# Mutations in a nanobody designed against a bacterial L,D-TPase catalytic domain-containing protein

Target sequence: MSIWRRWVQETLAESRIKGTYAIIVDKSMRKTYLVHAGKLMHAYNCELGYNSAHNKLFAGDGATPEGKYQVSAVKSHGSKYYKALLINYPNQMDKKRFEENKRKGIISPNAHIGGFIEIHGEGGKNKDWTDGCVALTNSEMDHIMQYATVGTPVTIIRRSDLWP

Starting nanobody, numbered sequentially like the target: QVQLQESGGGLVQAGGSLRLSCAASGSTSSIFETGWYRQAPGKQRELLASINVSGFPFYADSVKDRFTISRDNAKNTVYLQINSLKPEDTAVYYCNSNVLRPSGSAQDYWGQGTQVTVSS

Backbone model:
């Protein structure tokens, strides 16, 4: 079982047990899913970082990160891209992988891990254009923000066995 | 838009097995996930198992060693194999499909149920 399948299973199970909302981003399908109590509630089309075939390695690589996250802040006003849900990238697994990659010489010893990854508006461009954020249309942001709050799980996977 | 028909229920002795079928018709290409539930008299309906369009199964802890969910895409049918049946498994068994609509919103559809009765 892939790590991405495990993350989705864990996210769905917690949502079902607690009767709560969760967000799952499938990078390969360019879909953002809103889940309630373990069941699909809504599917949005989304756009990713311009270099998102692989997981994010460092600040400036243009990749949307993969991991289990949660909403850390809600930006209803003053956002550059309409409205936004900030997520807690980097998480502990990201930090561990980042240090291992530096030690192994996979990335520059001077690289920075980055931050400020959001789900935000101004999507609908029909291409991957962000620096690593997930873009929805403004109406889709209005819809998802009715349900997502600080602490809402946001699980980002490269690909899922859950959808065609 | 989606219609579900359960079958395969009946009377069985404890320790026996049944295979339940949930045949889907209508807009079946829009089905995201199909699940099996049961409801015993005086109890709340409980999820037993589900399977999504990719064939990924979920099982409730109470049944995961005895029940198996599977799907036949050619027949638009989801099966629940229920083994080592106990009298406490006696219930009406329902299937549910969670259907993704073009608007992006999801809708639940339910079958009529099939009775499973386990005698001691």
């Amino acid at each position: 079982m892939s790590i991405w399948r495990r993350w989705v299973q864990e996210t769905l199970a917690e949502s079902r047990i607690k009767g709560t909302y969760a967000i799952i981003v499938d990078k390969s399908m360019r879909k953002t899913y809103l889940v309630h109590a373990g069941k699909l509630m809504h599917a949005y089309n989304c756009e990713l970082g311009y270099n998102s075939a692989h997981n994010k390695l460092f600040a400036g690589d243009g990749a949307t990160p993969e991991g289990k996250y949660q909403v850390s802040a809600v930006k209803s006003h003053g956002s550059k891209y309409y409205k936004a849900l900030l997520i807690n990238y980097p998480n502990q697994m990201d930090k561990k992988r980042f240090e291992e990659n530096k030690r192994k010489g996979i990335i520059s010893p001077n690289a920075h891990i980055g931050g400020f990854i959001e789900i935000h508006g101004e999507g609908g461009k029909n291409k991957d254009w962000t620096d690593g954020c997930v873009a929805l249309t403004n109406s889709e942001m209005d819809h998802i923000m009715q349900y997502a709050t600080v602490g809402t799980p946001v699980t980002i996977i490269r690909r899922s066995d859950l959808w065609p | 838009q989606v219609q579900l028909q359960e079958s395969g229920g009946g009377l069985v002795q404890a320790g026996g097995s049944l295979r339940l079928s949930c045949a889907a018709s209508g807009s079946t290409s829009s089905i995201f996930e199909t699940g099996w539930y049961r409801q015993a008299p005086g109890k709340q309906r409980e999820l037993l198992a589900s399977i999504n369009v990719s064939g990924f199964p979920f099982y409730a802890d109470s049944v995961k060693d005895r029940f198996t969910i599977s799907r036949d895409n050619a027949k638009n049918t989801v099966y629940l194999q229920i083994n080592s049946l106990k009298p406490e498994d006696t219930a009406v068994y329902y299937c549910n499909s969670n259907v993704l609509r073009p608007s992006g919103s999801a809708q639940d559809y339910w079958g009529q149920g099939t009775q499973v009765t386990v005698s001691s």

Every structure and effect on binding described here is computed, not measured in an experiment.

## Serine 105 to asparagine, alanine 106 to serine

Together, these CDR3 mutations give a much poorer predicted binder than the starting design. Ser105 only grazes the target's Met41 and His42, whereas Ala106 rests against the target's Leu40 and Met41 and shares a backbone hydrogen bond with Met41. A polar serine may suit that snug site poorly, but the mutant has no reliable pose, and neither mutation is tested alone.

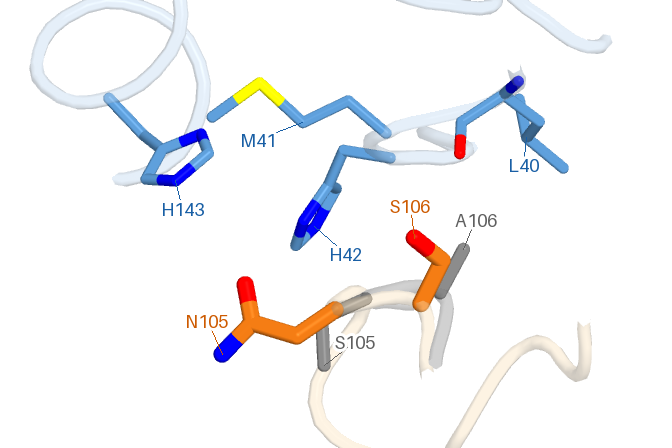
Positions 105 (serine to asparagine) and 106 (alanine to serine) near target Leu40, Met41 and His42, with old side chains gray, new ones orange and target residues blue. Here and below, any dashes link polar atoms that lie close in one sampled model; the description keeps to bonds found in a majority of the models.

## Alanine 106 to valine

Valine at this position causes a large predicted loss, and the complex can no longer be modelled with confidence. Valine is nonpolar like alanine, but its branched side chain may crowd the target's Leu40 and Met41 and disturb the backbone pairing.

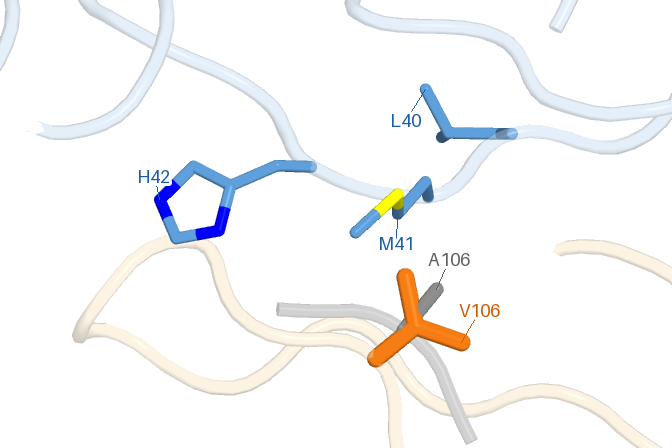
Alanine 106 to valine beside target Leu40, Met41 and His42.

## Aspartate 108 to glutamate

This CDR3 mutant is a far poorer predicted binder. Asp108 forms a salt bridge with the target's Lys39. Glutamate keeps the charge and adds one carbon, yet yields no dependable pose, suggesting that reach matters as well as charge.

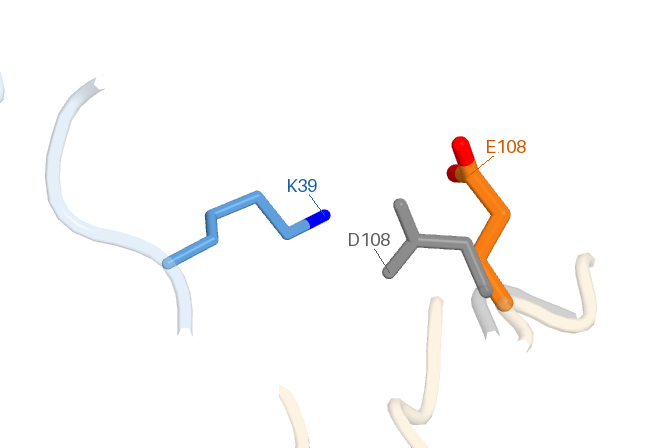
Aspartate 108 to glutamate beside target Lys39.

## Phenylalanine 32 to isoleucine, aspartate 108 to leucine

The pair brings a large predicted loss. It removes both the CDR1 ring that lies against the target's Leu40 and Trp163 and the charge that pairs with the target's Lys39. Either removal could explain why the mutant cannot be placed reliably.

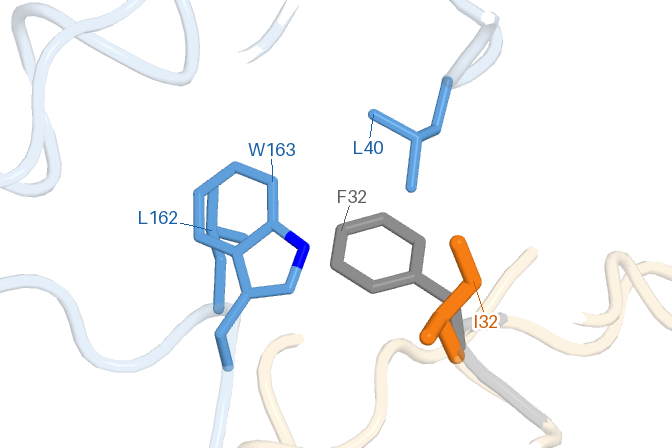
Phenylalanine 32 to isoleucine near target Leu40, Leu162 and Trp163.

## Phenylalanine 56 to aspartate

With this CDR2 mutation, the nanobody is a poorer predicted binder. Phe56 lies against the target's Arg5, Gln9 and Leu162, and a short, charged side chain probably cannot cover the same surface, even with an arginine nearby. The mutant's pose is uncertain, so the starting design remains the best so far.

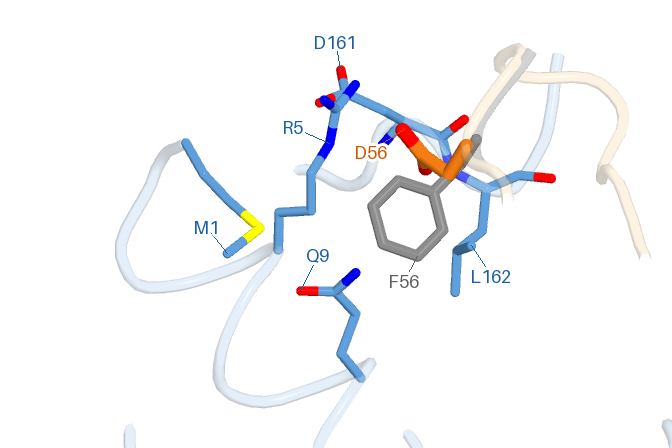
Phenylalanine 56 to aspartate near target Arg5, Gln9 and Leu162.

## Serine 105 to threonine

Threonine here produces a large predicted gain. Where serine makes only glancing contact, Thr105 hydrogen-bonds to the target's His42. Elsewhere, the nanobody's Asn98 gains a hydrogen bond to the backbone of target Leu40, and its Phe56 loses contact with target Arg5. The added methyl group may orient the hydroxyl and steady CDR3 along the target's strand. This mutant becomes the best design so far, and Thr105 is carried forward.

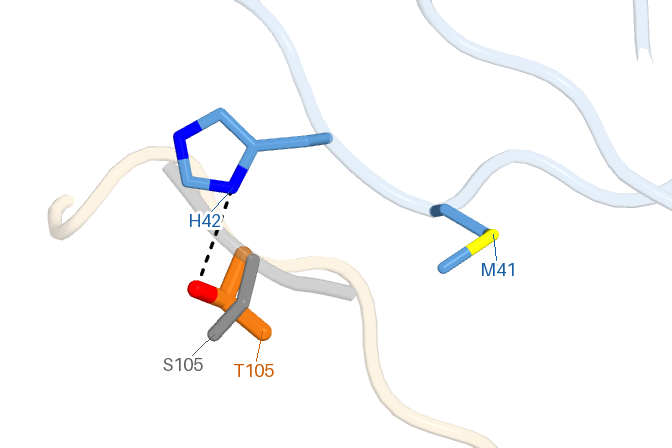
Serine 105 to threonine beside target Met41 and His42.

## Phenylalanine 58 to glutamate, threonine 105 to aspartate

This mutant is a much poorer predicted binder than the Thr105 design. In CDR2, Glu58 replaces the ring's packing against the target's Arg16 with a salt bridge, while Asp105 keeps a hydrogen bond to the target's His42. However, the pose shifts. The nanobody's Glu33 loses its own salt bridge to Arg16, and its Val53 and Phe56 leave target Trp163 and Gln9, respectively. The new charge pair apparently fails to make up for what is displaced.

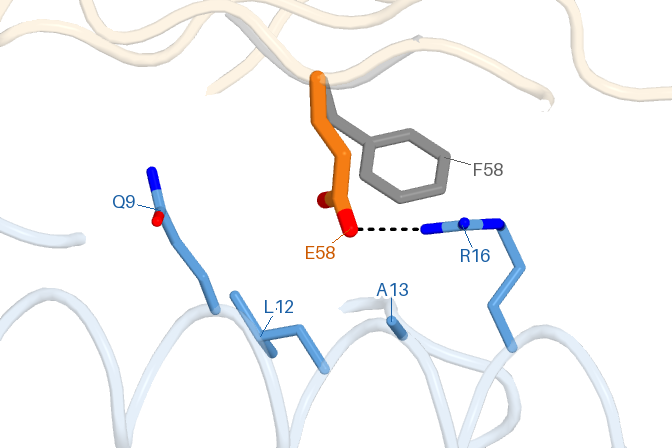
Phenylalanine 58 to glutamate near target Ala13 and Arg16.

## Glutamate 33 to glutamine

A large predicted loss follows this CDR1 mutation. Glutamine is nearly the same size as glutamate but is neutral, so it cannot keep the salt bridge to the target's Arg16. No trustworthy pose emerges, which points to a role for the charge.

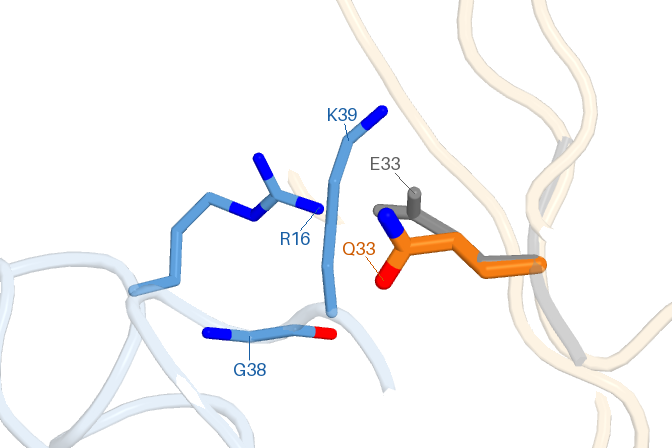
Glutamate 33 to glutamine near target Arg16 and Lys39.

## Phenylalanine 32 to leucine

The leucine mutant is a poorer predicted binder. In the best design so far, Phe32 nestles among the target's Leu12, Leu40 and Trp163, whereas leucine only brushes target Leu40 and Pro164. The nanobody shifts, losing the Glu33 salt bridge and the contact between its Val53 and Trp163. Its Asn52 gains a hydrogen bond to the backbone of target Leu162, and its Phe56 meets target Arg5. The smaller side chain seems to underfill this hydrophobic site.

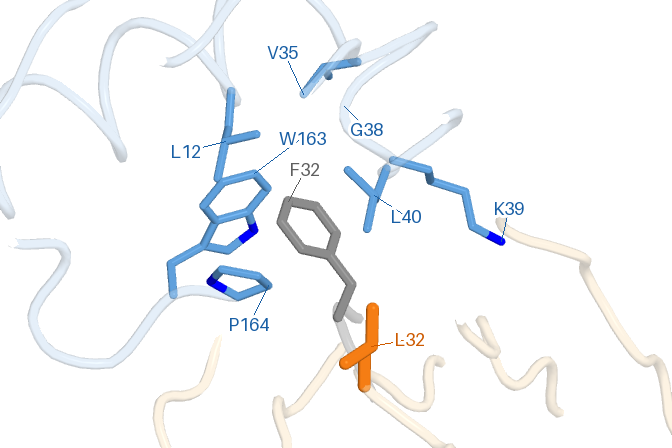
Phenylalanine 32 to leucine among target Leu12, Leu40, Trp163 and Pro164.

## Phenylalanine 58 to leucine, asparagine 98 to aspartate

These two mutations lead to a large predicted loss. Phe58 rests on the target's Arg16, while Asn98 in CDR3 contacts target Lys39 and Leu40 and hydrogen-bonds to the Leu40 backbone. Leucine lacks the flat ring, and aspartate lacks the amide hydrogen donor. Both differences could matter, but no credible pose is available to clarify their effects.

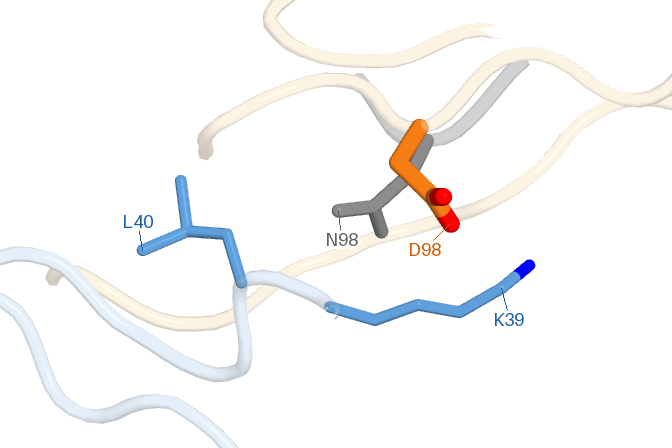
Asparagine 98 to aspartate beside target Lys39 and Leu40.

## Glutamate 33 to tyrosine, serine 54 to proline

The combination is a far poorer predicted binder. Tyrosine removes the charge facing the target's Arg16, and proline constrains CDR2 where the Ser54 backbone hydrogen-bonds to the target's Arg5. The binding arrangement is unresolved. Given the glutamine result, losing Glu33 could suffice, so this says little about proline.

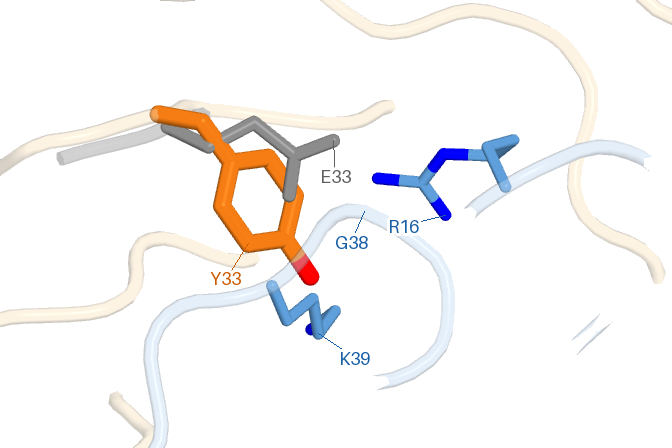
Glutamate 33 to tyrosine near target Arg16 and Lys39.

## Serine 54 to histidine, phenylalanine 56 to leucine

Predicted binding is essentially unchanged by this pair. Positions 54 and 56 leave the target's Arg5 and Gln9 and both settle against its Leu162, with His54 also hydrogen-bonding to the backbone of target Pro164. In the shifted pose, the nanobody's Asn52 bonds to the Leu162 backbone, but the Glu33 salt bridge, Val53's contact with target Trp163 and Asn98's hydrogen bond are lost. The exchanges appear to cancel, and neither mutation is kept.

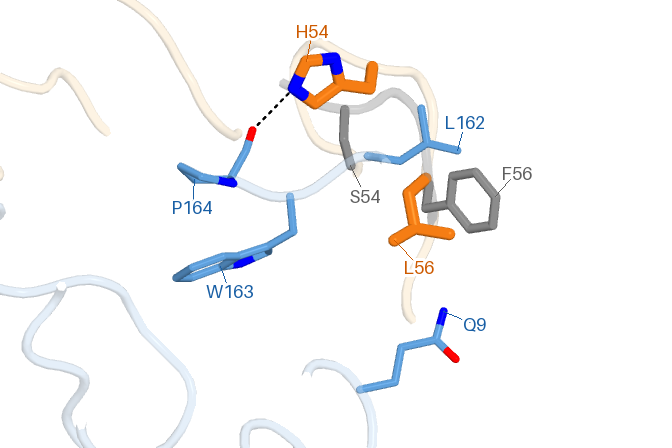
Serine 54 to histidine and phenylalanine 56 to leucine near target Gln9, Leu162 and Pro164.

## Glutamate 33 to leucine

Leucine at position 33 gives a large predicted loss. It cannot form the salt bridge with the target's Arg16, and the mutant has no convincing pose. Neutral replacements here have now fared alike whether polar, aromatic or aliphatic, consistent with a preference for negative charge.

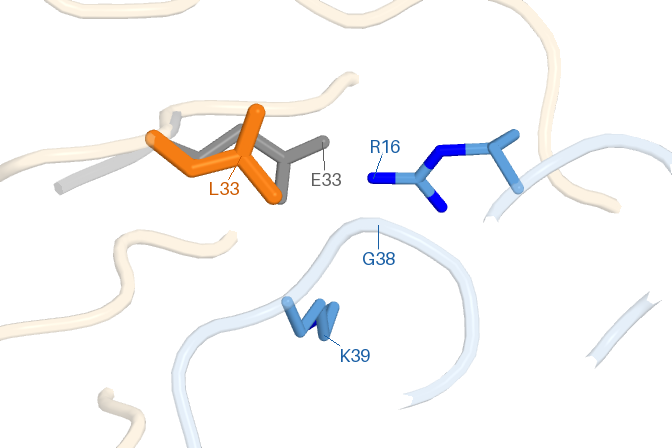
Glutamate 33 to leucine near target Arg16 and Lys39.

## Asparagine 52 to arginine, phenylalanine 56 to leucine

This CDR2 mutant is a much poorer predicted binder. Asn52 scarcely reaches the target's Leu12, whereas Arg52 lies against target Trp163, and Leu56 again trades target Gln9 for Leu162. The nanobody's Ser54 gains a hydrogen bond to the Leu162 backbone, but the Glu33 salt bridge disappears, and its Val53 and Leu100 lose target Trp163 and Leu40, respectively. Since Leu56 is tolerated alongside His54, suspicion falls on arginine, whose charge may suit this arginine-bearing surface poorly, though it is not tested alone.

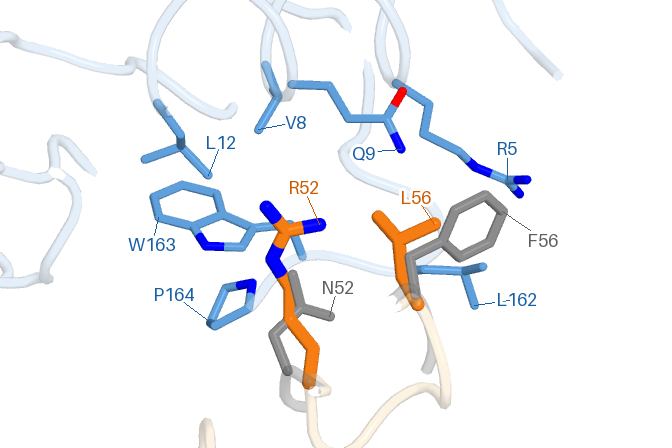
Asparagine 52 to arginine and phenylalanine 56 to leucine near target Leu12, Leu162 and Trp163.

## Asparagine 52 to tyrosine, serine 54 to proline

The result of this pair is a large predicted gain. Tyr52 turns a marginal contact into close packing against the target's Leu12 and Gly38, and hydrogen-bonds to target Arg16 and the Gly38 backbone. Pro54 retains the backbone hydrogen bond to target Arg5 and may stiffen the loop. The nanobody's Glu33 adds a salt bridge to target Lys39, its Ser50 bonds to Arg16, and its Phe56 reaches Leu12.

Tyrosine's ring and hydroxyl seem well matched to this partly nonpolar, partly polar site, although the two mutations' shares cannot be separated. Both join Thr105 in the best design so far.

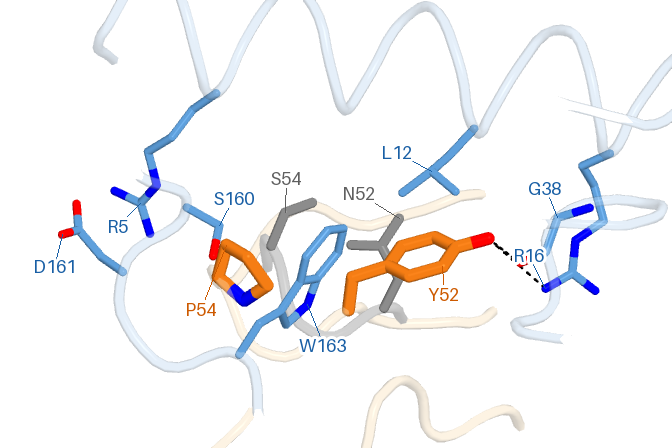
Asparagine 52 to tyrosine and serine 54 to proline near target Arg5, Leu12, Arg16 and Gly38.

## Phenylalanine 56 to aspartate, glycine 104 to valine

Against the Tyr52 and Pro54 design, this mutant shows a large predicted loss. Phe56 covers the target's Val8, Gln9 and Leu12, whereas aspartate only skims target Met1 and Arg5. In CDR3, Val104 contacts target His42 and Ala43 and keeps the backbone pairing with Ala43, but loses glycine's backbone hydrogen bond to His42. The loss agrees with the earlier Asp56 mutant, though valine may also contribute.

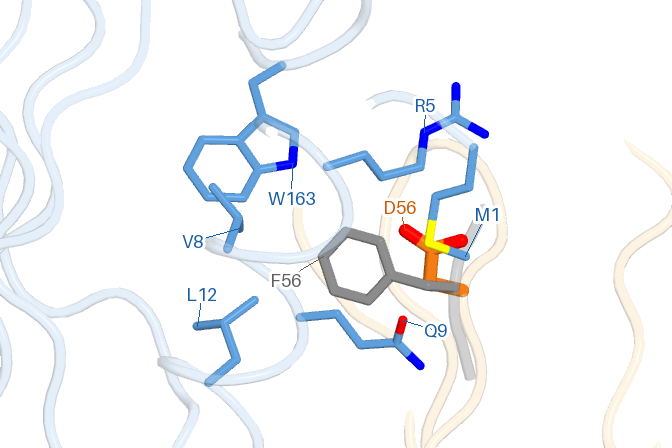
Phenylalanine 56 to aspartate near target Arg5, Val8, Gln9 and Leu12.

## What the target wants from a binder

The best design overall carries asparagine 52 to tyrosine, serine 54 to proline and serine 105 to threonine. It is a much better predicted binder than the starting nanobody, with a confidently modelled interface.

Final sequence: QVQLQESGGGLVQAGGSLRLSCAASGSTSSIFETGWYRQAPGKQRELLASIYVPGFPFYADSVKDRFTISRDNAKNTVYLQINSLKPEDTAVYYCNSNVLRPSGTAQDYWGQGTQVTVSS

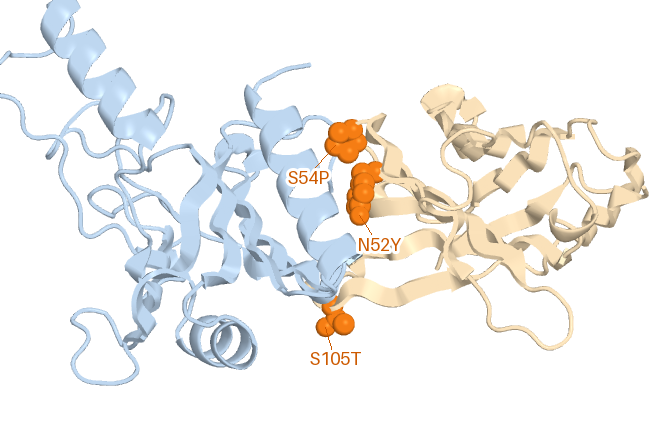
The final complex, with the target pale blue, the nanobody pale orange and side chains that differ from the start as orange spheres.

Along the target's strand from Lys39 to Ala43, the predictions favor a close-fitting CDR3. Gly104 and a small Ala106 pair with the backbone, Thr105 bonds to target His42, Asn98 bonds to the Leu40 backbone, and Leu100 adds nonpolar contact. Asn96 and the short, acidic Asp108 engage target Lys39.

Around the target's helix, they favor aromatic side chains. The nanobody's Phe32 fills the site formed by target Leu12, Leu40 and Trp163, Phe56 covers Val8, Gln9 and Leu12, and Phe58 lies over Ala13, Arg16 and Ile17. Tyr52, accompanied by Pro54, links the helix to target Gly38, while an acidic Glu33 bridges target Arg16 and Lys39.

The predictions argue against neutralizing position 33, enlarging 106, lengthening 108, shrinking 32 or placing aspartate at 56. Replacing Phe58 and introducing Arg52 also look unfavorable, although that evidence comes only from double mutants.